# Designing a minibinder against a bacterial 8-oxo-dGTP diphosphatase

The target was a bacterial 8-oxo-dGTP diphosphatase, an enzyme that hydrolyzes an oxidized nucleotide before it can enter DNA. The binding site covered an exposed strand, its neighboring strands and loops, and a short helix.

Target sequence: MQKVTAGLLVREGRVLIALRKAGKHMGRKWEFPGGKIQPGESPEECLRRELAEELDIEARIGGLVGTARWSNGVVDLEILLYRAEYLSGSFTLHDHEALAWVAPGQLESYDLADSDRELARQAINALQP

Starting 63-residue binder: QEETIRELRAIYEIFRKAAANGGGEVIFNLKSMSPAAREFYYALKKSPPEDYERIFREFLRRQ

Folding the sequences together gives this model.
Amino acid sequence: MQKVTAGLLVREGRVLIALRKAGKHMGRKWEFPGGKIQPGESPEECLRRELAEELDIEARIGGLVGTARWSNGVVDLEILLYRAEYLSGSFTLHDHEALAWVAPGQLESYDLADSDRELARQAINALQP
Amino acid sequence: QEETIRELRAIYEIFRKAAANGGGEVIFNLKSMSPAAREFYYALKKSPPEDYERIFREFLRRQ
């Protein structure tokens, strides 16, 4: 089971999702930004690194919000969704085609990757007053 | 050209969806955009949502 982190960034009541680049085997799908945990890396270290690499931002990593699993029969992933607080940076995109700040109630209207759809439901629950 | 038109439409639909869903900010990766798409992106970014369709049609006519 490979572990992957994803970040739940919240700004003014909206959450950040990112559009994956078009590829031969995958259409454009929206996701919470993040990536694979490397050997010797904590989930917090991983997510901080991935947000810096993908988006050119510095973030403080908070608590675990939820988890999801994904499998294609060869690879099994566990995706760990963490709250992330934006501190600084430009949101310059290196790995994605677009970003959107989306009200939680509208997350499910986006074409989310399968695992991210489950994470979105968990995020919506966590963000309810 | 058909690829540029698809690119413009993709940008337009993302901006239109954001506007319909409460107006959250949209940011695009400029490195992968054609010159026409980049110009269109900036035109939408500085404009109110009620102008999006007019701007989109104008850019389509240029293609």
């Amino acid at each position: 089971m490979q572990k992957v982190t994803a970040g739940l960034l919240v700004r003014e009541g909206r959450v950040l999702i990112a559009l994956r680049k078009a590829g031969k085997h995958m259409g454009r799908k929206w996701e919470f930004p993040g990536g694979k945990i490397q050997p010797g890396e904590s989930p917090e270290e991983c997510l901080r690194r991935e947000l810096a690499e993908e988006l050119d931002i510095e973030a403080r990593i908070g608590g675990l919000v939820g988890t999801a699993r994904w499998s294609n029969g060869v690879v099994d992933l566990e995706i760990l969704l963490y709250r992330a607080e934006y501190l600084s940076g430009s949101f310059t995109l290196h790995d994605h085609e677009a970003l959107a700040w989306v009200a939680p109630g509208q997350l499910e209207s986006y074409d989310l990757a399968d695992s991210d759809r489950e994470l979105a439901r968990q995020a919506i629950n966590a963000l309810q007053p | 050209q058909e690829e540029t038109i698809r690119e413009l439409r993709a940008i337009y639909e993302i901006f239109r969806k954001a506007a319909a869903n409460g107006g959250g900010e949209v940011i695009f990766n400029l490195k992968s955009m054609s010159p026409a798409a980049r110009e269109f992106y900036y035109a939408l970014k500085k404009s109110p949502p009620e102008d999006y369709e007019r701007i989109f049609r104008e850019f389509l006519r240029r293609q």

All structures and binding effects here were a prediction model's estimates, and none was measured.

The starting binder laid residues 25 to 29 along target residues 97 to 101, while its first helix rested on target Trp30, Gln106, Ser109 and Tyr110. Each variant changed the running best binder and was compared with it, and changes were carried forward only where stated.

## Proline at 25

Proline in place of Glu25 ranked far lower. Glu25, in the loop before the binder's strand, had formed a salt bridge with target Arg11 and a backbone hydrogen bond with target Trp101. Proline kept that bond and packed on Trp101, but lost the charge pair. Binder Lys31 also lost its hydrogen bond to target His94.

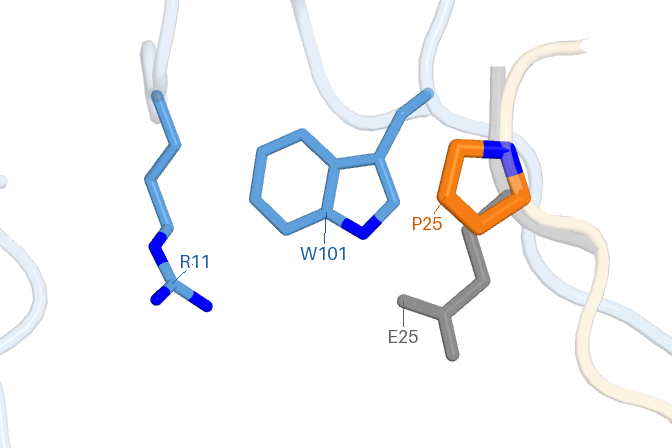
Proline in place of Glu25 near target Arg11 and Trp101, with the old side chain gray, the new one orange and target residues blue. Dashes in these pictures mark polar contacts in a single prediction; the text goes by what most predictions agree on, which may be fewer bonds.

## Methionine at 28

Methionine in place of Phe28 ranked higher and became the running best. Both residues packed on target Ala98, but new contacts appeared between binder Asn21 and target Tyr110, and between binder Ile27 and target Phe91. The flexible methionine may have let the strand settle more snugly.

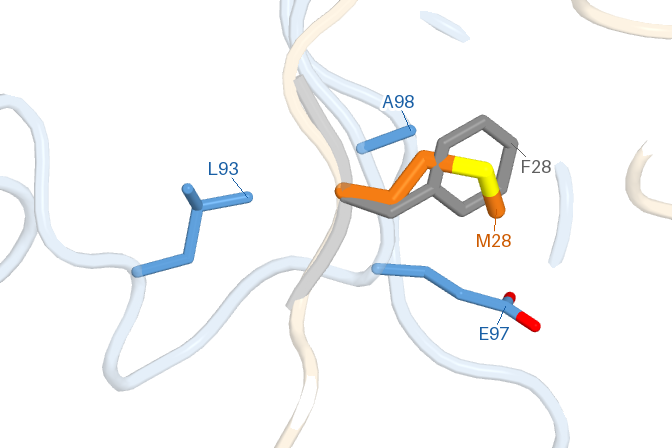
Methionine in place of Phe28 near target Leu93, Glu97 and Ala98.

## Glutamine at 25, leucine at 29, glutamate at 31

With glutamine in place of Glu25, leucine in place of Asn29 and glutamate in place of Lys31, the variant ranked far lower and could not be docked reliably. Asn29, just past the strand, had hydrogen-bonded to the backbone of target Leu93 and His96, which leucine's side chain cannot do. The Glu25 salt bridge and Lys31's positive charge were removed too, so no single cause stood out.

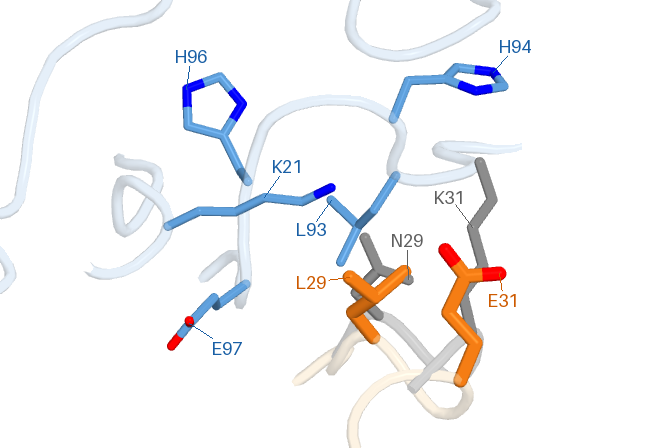
Leucine in place of Asn29 and glutamate in place of Lys31 near target Leu93, His94, His96 and Glu97.

## Leucine at 10, histidine at 42, alanine at 47

Leucine in place of Ala10, histidine in place of Tyr42 and alanine in place of Ser47 were together computed to be favorable, and all were kept. On the first helix, Ala10 had grazed only target Arg28, whereas leucine also brushed target Leu19 and Glu97. Positions 42 and 47 made no lasting target contact, and binder Asn21 lost its contacts with target Ser109 and Tyr110. The contacts did not clearly explain the gain.

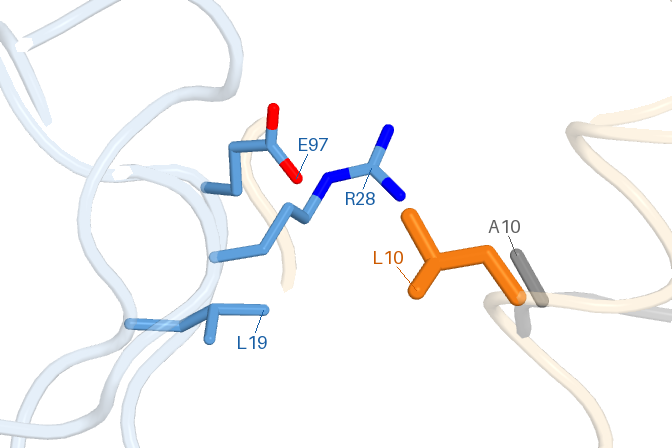
Leucine in place of Ala10 near target Leu19, Arg28 and Glu97.

## Proline at 25

On this updated binder, proline in place of Glu25 was computed to be strongly unfavorable. It packed on target Trp101, but both the backbone hydrogen bond to that residue and the salt bridge to target Arg11 were gone.

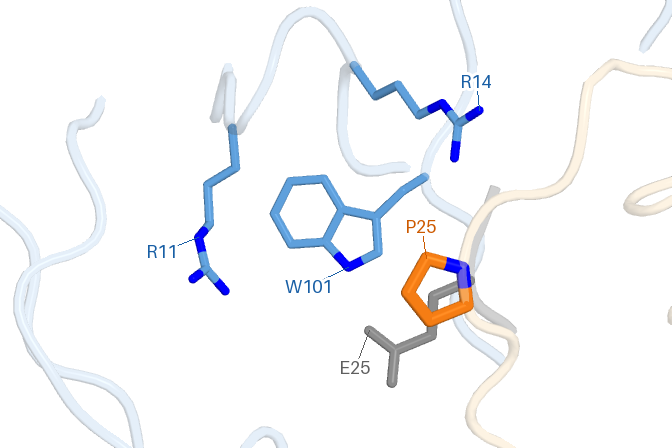
Proline in place of Glu25 near target Arg11, Arg14 and Trp101.

## Methionines at 14 and 17, serine at 22, threonine at 29

A variant with methionine in place of Ile14, methionine in place of Lys17, serine in place of Gly22 and threonine in place of Asn29 ranked far lower and docked differently. Position 14 moved from target Trp30 to Ala100 and Tyr110. Position 17 lost its hydrogen bonds to target Ser109, and position 22 its backbone bond to target Arg14. Thr29 paired with the backbone of target Leu99 rather than Glu97, suggesting that the strand had slipped.

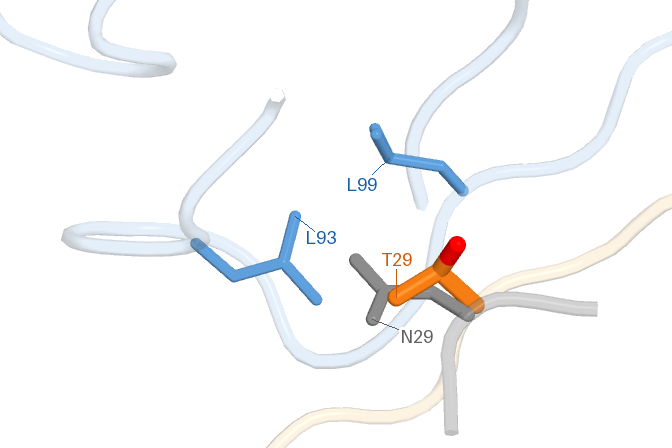
Threonine in place of Asn29 near target Leu93 and Leu99, with the old binder laid onto the new pose.

## Valine at 25

Valine in place of Glu25 ranked far lower. It packed on target Trp101 without the backbone bond or the salt bridge to target Arg11, and binder Ile27 lost contact with target Phe91. Hydrophobic packing apparently did not make up for the polar interactions.

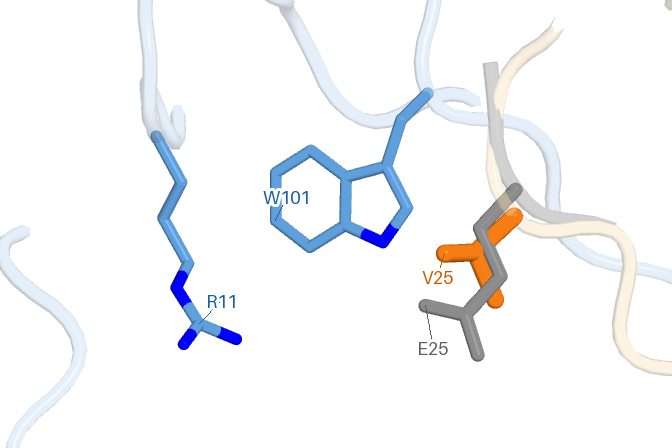
Valine in place of Glu25 near target Arg11 and Trp101.

## Glutamine at 22, tyrosines at 24 and 25

Combining glutamine in place of Gly22, tyrosine in place of Gly24 and tyrosine in place of Glu25 was computed to be strongly unfavorable. Gln22 kept the backbone bond to target Arg14, and Tyr24, like the glycine, only skimmed target Arg14 and Trp101. Tyr25 traded both of glutamate's polar interactions for faint contacts, and binder Ile27 lost target Phe91. Removing two glycines may also have strained the loop.

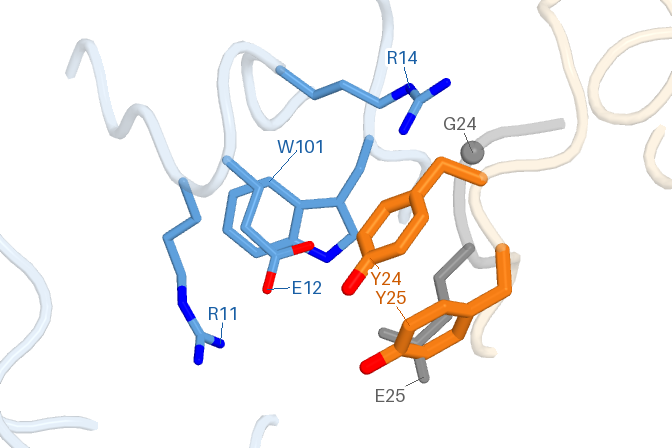
Tyrosines in place of Gly24 and Glu25 near target Arg11, Arg14 and Trp101.

## Arginines at 3 and 31, leucines at 32 and 33

Arginine in place of Glu3, arginine in place of Lys31, leucine in place of Ser32 and leucine in place of Met33 ranked higher as a set, giving a new running best. None of the replaced residues had been in steady contact with the target. Now Arg31 hydrogen-bonded to the backbone of target Leu93, and Leu32 packed on target Lys21 and Glu97, while positions 3 and 33 still made no lasting contact.

Elsewhere, binder Leu10 packed on target Leu19 and binder Asn21 regained its bond to target Ser109, though binder Ile27 lost target Phe91. The longer side chains at 31 and 32 plausibly extended the interface, but neither was tested alone.

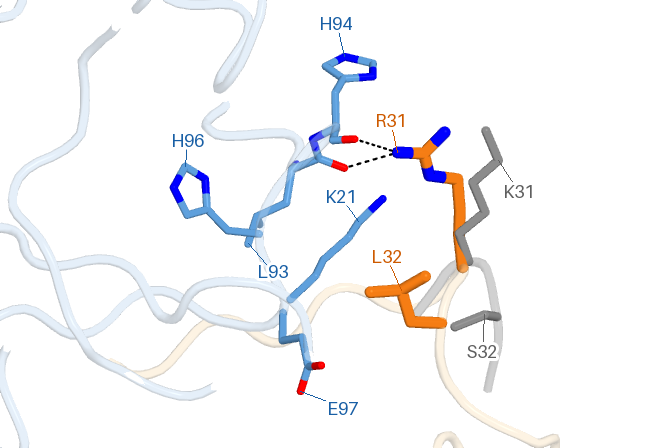
Arginine in place of Lys31 and leucine in place of Ser32 near target Lys21, Leu93 and Glu97.

## Glutamine at 25

Glutamine in place of Glu25 ranked lower. With nearly the same shape, it kept the backbone bond to target Trp101 and packed against that residue, but could not form the salt bridge to target Arg11. This was the cleanest sign that the charge itself mattered.

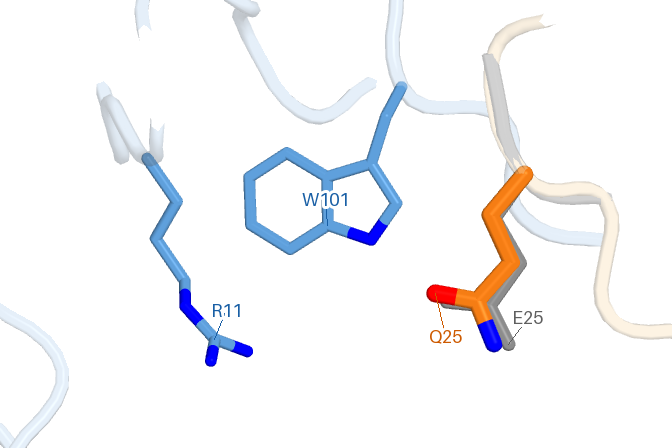
Glutamine in place of Glu25 near target Arg11 and Trp101.

## Isoleucine at 10, glycine at 17, arginine at 25, tryptophan at 31

With isoleucine in place of Leu10, glycine in place of Lys17, arginine in place of Glu25 and tryptophan in place of Arg31, the variant ranked far lower and had no dependable binding mode. Arg25 would have faced a like charge in target Arg11, and Gly17 had no side chain to reach target Ser109. Their effects could not be separated from those of the other two changes.

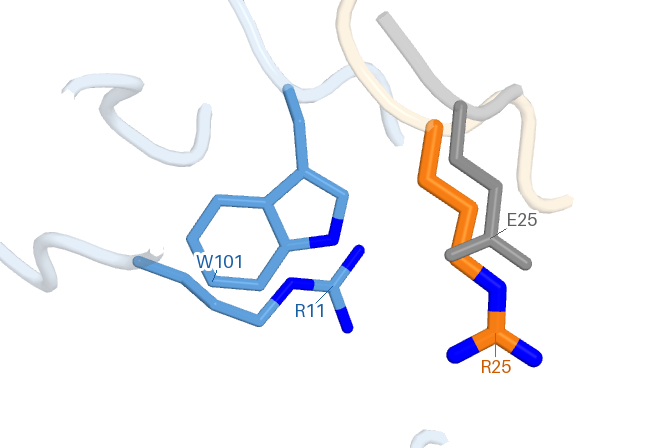
Arginine in place of Glu25 near target Arg11 and Trp101, with the variant laid onto the earlier design's pose.

## Isoleucine at 28

Isoleucine in place of Met28 was computed to be strongly unfavorable. Methionine had packed on target Ala98, whereas isoleucine only grazed it and target Glu97. Since phenylalanine had also packed there, the shorter, beta-branched side chain probably lacked the reach.

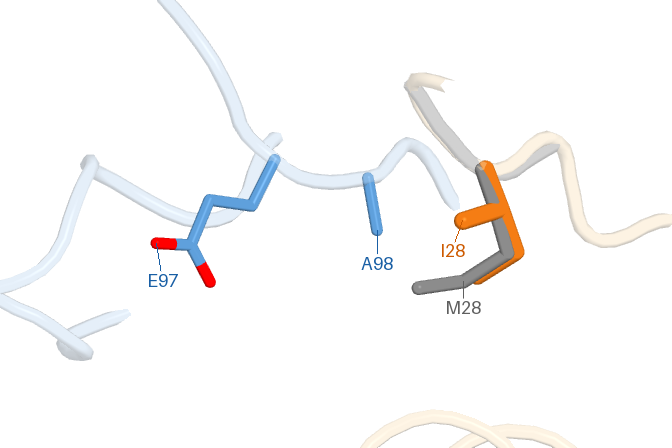
Isoleucine in place of Met28 near target Glu97 and Ala98.

## Tyrosine at 29

Tyrosine in place of Asn29 ranked far lower, leaving the binder's placement uncertain. Asparagine had packed on target Leu93 and Glu97 while bonding to the backbone of target Leu93 and His96. A bulky ring likely could neither fit that space nor reproduce those bonds.

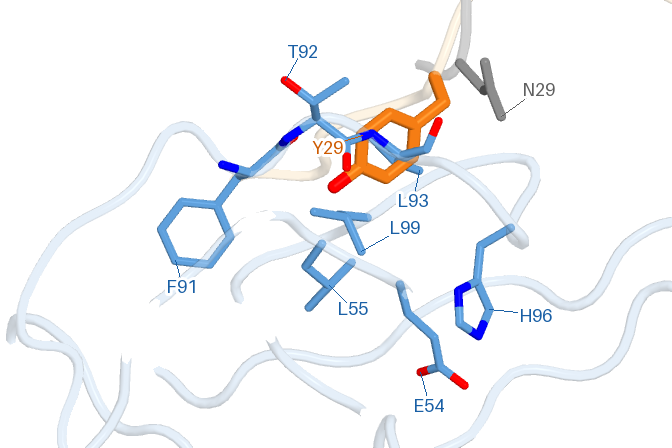
Tyrosine in place of Asn29 near target Phe91, Leu93, His96 and Leu99, with the variant laid onto the earlier design's pose.

## Glycine at 17

Glycine in place of Lys17 was computed to be strongly unfavorable. Lysine had hydrogen-bonded to the side chain and backbone of target Ser109, and packed on it and target Tyr110. Glycine retained only a slight touch on Tyr110, and binder Asn21 also lost its bond to Ser109. Glycine may have weakened the binder's helix as well.

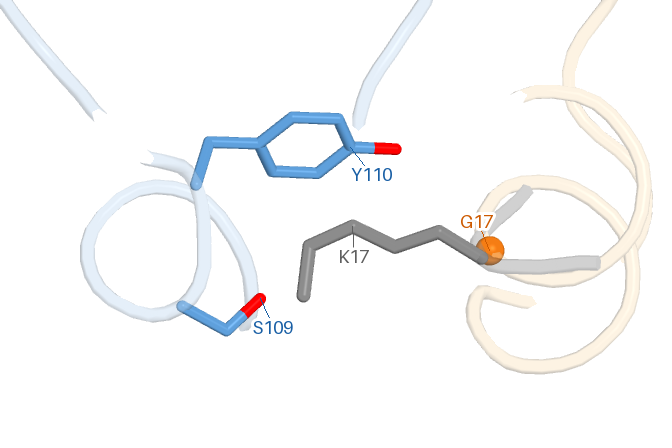
Glycine in place of Lys17 near target Ser109 and Tyr110.

## Isoleucine at 10, glutamate at 17, lysine at 29

Together, isoleucine in place of Leu10, glutamate in place of Lys17 and lysine in place of Asn29 ranked far lower, and no trustworthy complex emerged. Glutamate could not donate lysine's hydrogen bonds to target Ser109, and lysine was probably too long for asparagine's niche. Either could have contributed, as could altered packing on target Leu19.

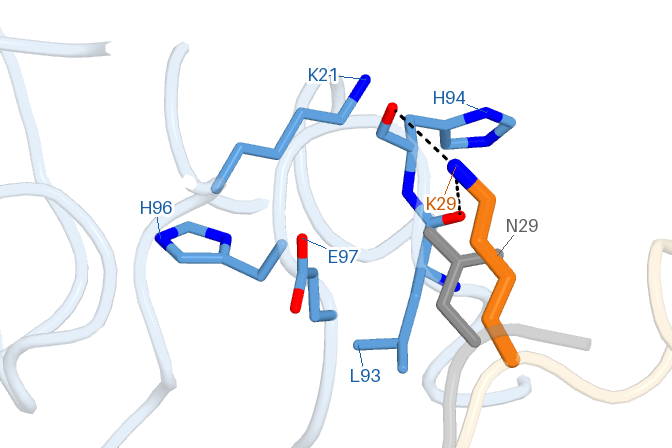
Lysine in place of Asn29 near target Leu93, His96 and Glu97.

## Glycine at 10, phenylalanines at 25 and 29, valine at 27

Glycine in place of Leu10, phenylalanine in place of Glu25, valine in place of Ile27 and phenylalanine in place of Asn29 were jointly computed to be strongly unfavorable, with no reliable docking. The changes removed two polar anchors and shrank the side chains that had packed on target Leu19 and Leu99, so blame could not be apportioned.

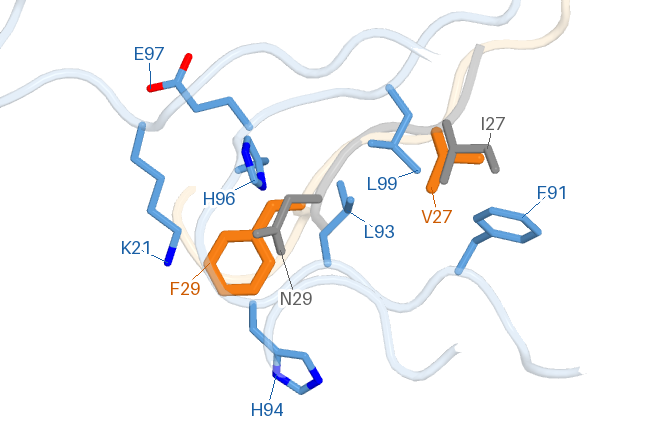
Valine in place of Ile27 and phenylalanine in place of Asn29 near target Phe91, Leu93, Glu97 and Leu99.

## Valine at 25

On the current running best, valine in place of Glu25 ranked far lower. This time it kept the backbone bond to target Trp101 as well as packing on it, which pointed to the missing salt bridge with target Arg11 as a main cost.

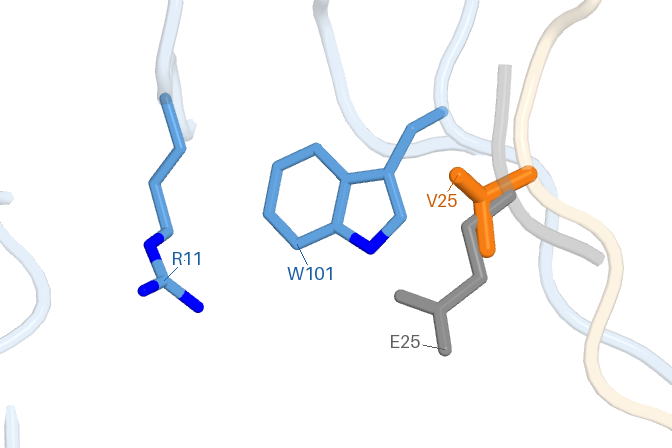
Valine in place of Glu25 near target Arg11 and Trp101.

## What this target wanted from a binder

The best design carried Arg3, Leu10, Met28, Arg31, Leu32, Leu33, His42 and Ala47. It ranked far higher than the start, with a confidently predicted interface.

Final binder: QERTIRELRLIYEIFRKAAANGGGEVIMNLRLLSPAAREFYHALKKAPPEDYERIFREFLRRQ

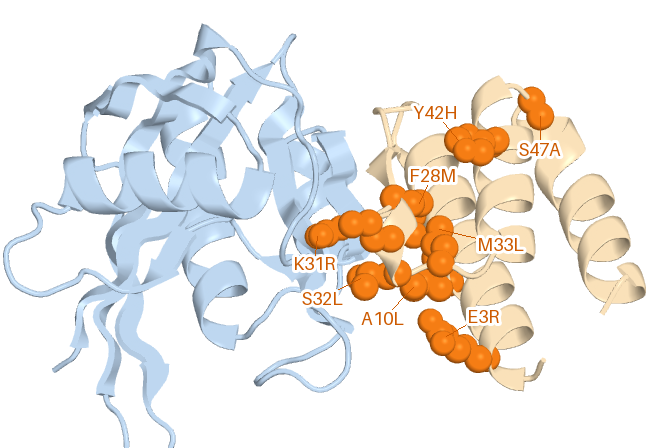
The whole final complex, with the target pale blue, the binder pale orange and side chains that differ from the start as orange spheres.

The predictions favored backbone pairing of binder positions 25, 27 and 29 with target Trp101, Leu99 and Glu97, supported by three polar side chains. These were glutamate at 25 for target Arg11, a compact asparagine at 29 for the backbone of target Leu93 and His96, and lysine at 17 for target Ser109. Every variant that replaced any of them ranked lower.

Between these anchors, the favored packing came from a long, flexible methionine at 28 on target Ala98, along with the original Ile27 on target Leu99 and Ile14 on target Trp30. Binder Leu10, Arg31 and Leu32 added contacts at the edges, though their support came only from combined changes.

The predictions argued against removing the negative charge at 25, crowding 29 with a bulky ring, shortening 28 to isoleucine, or stripping the side chain from 17.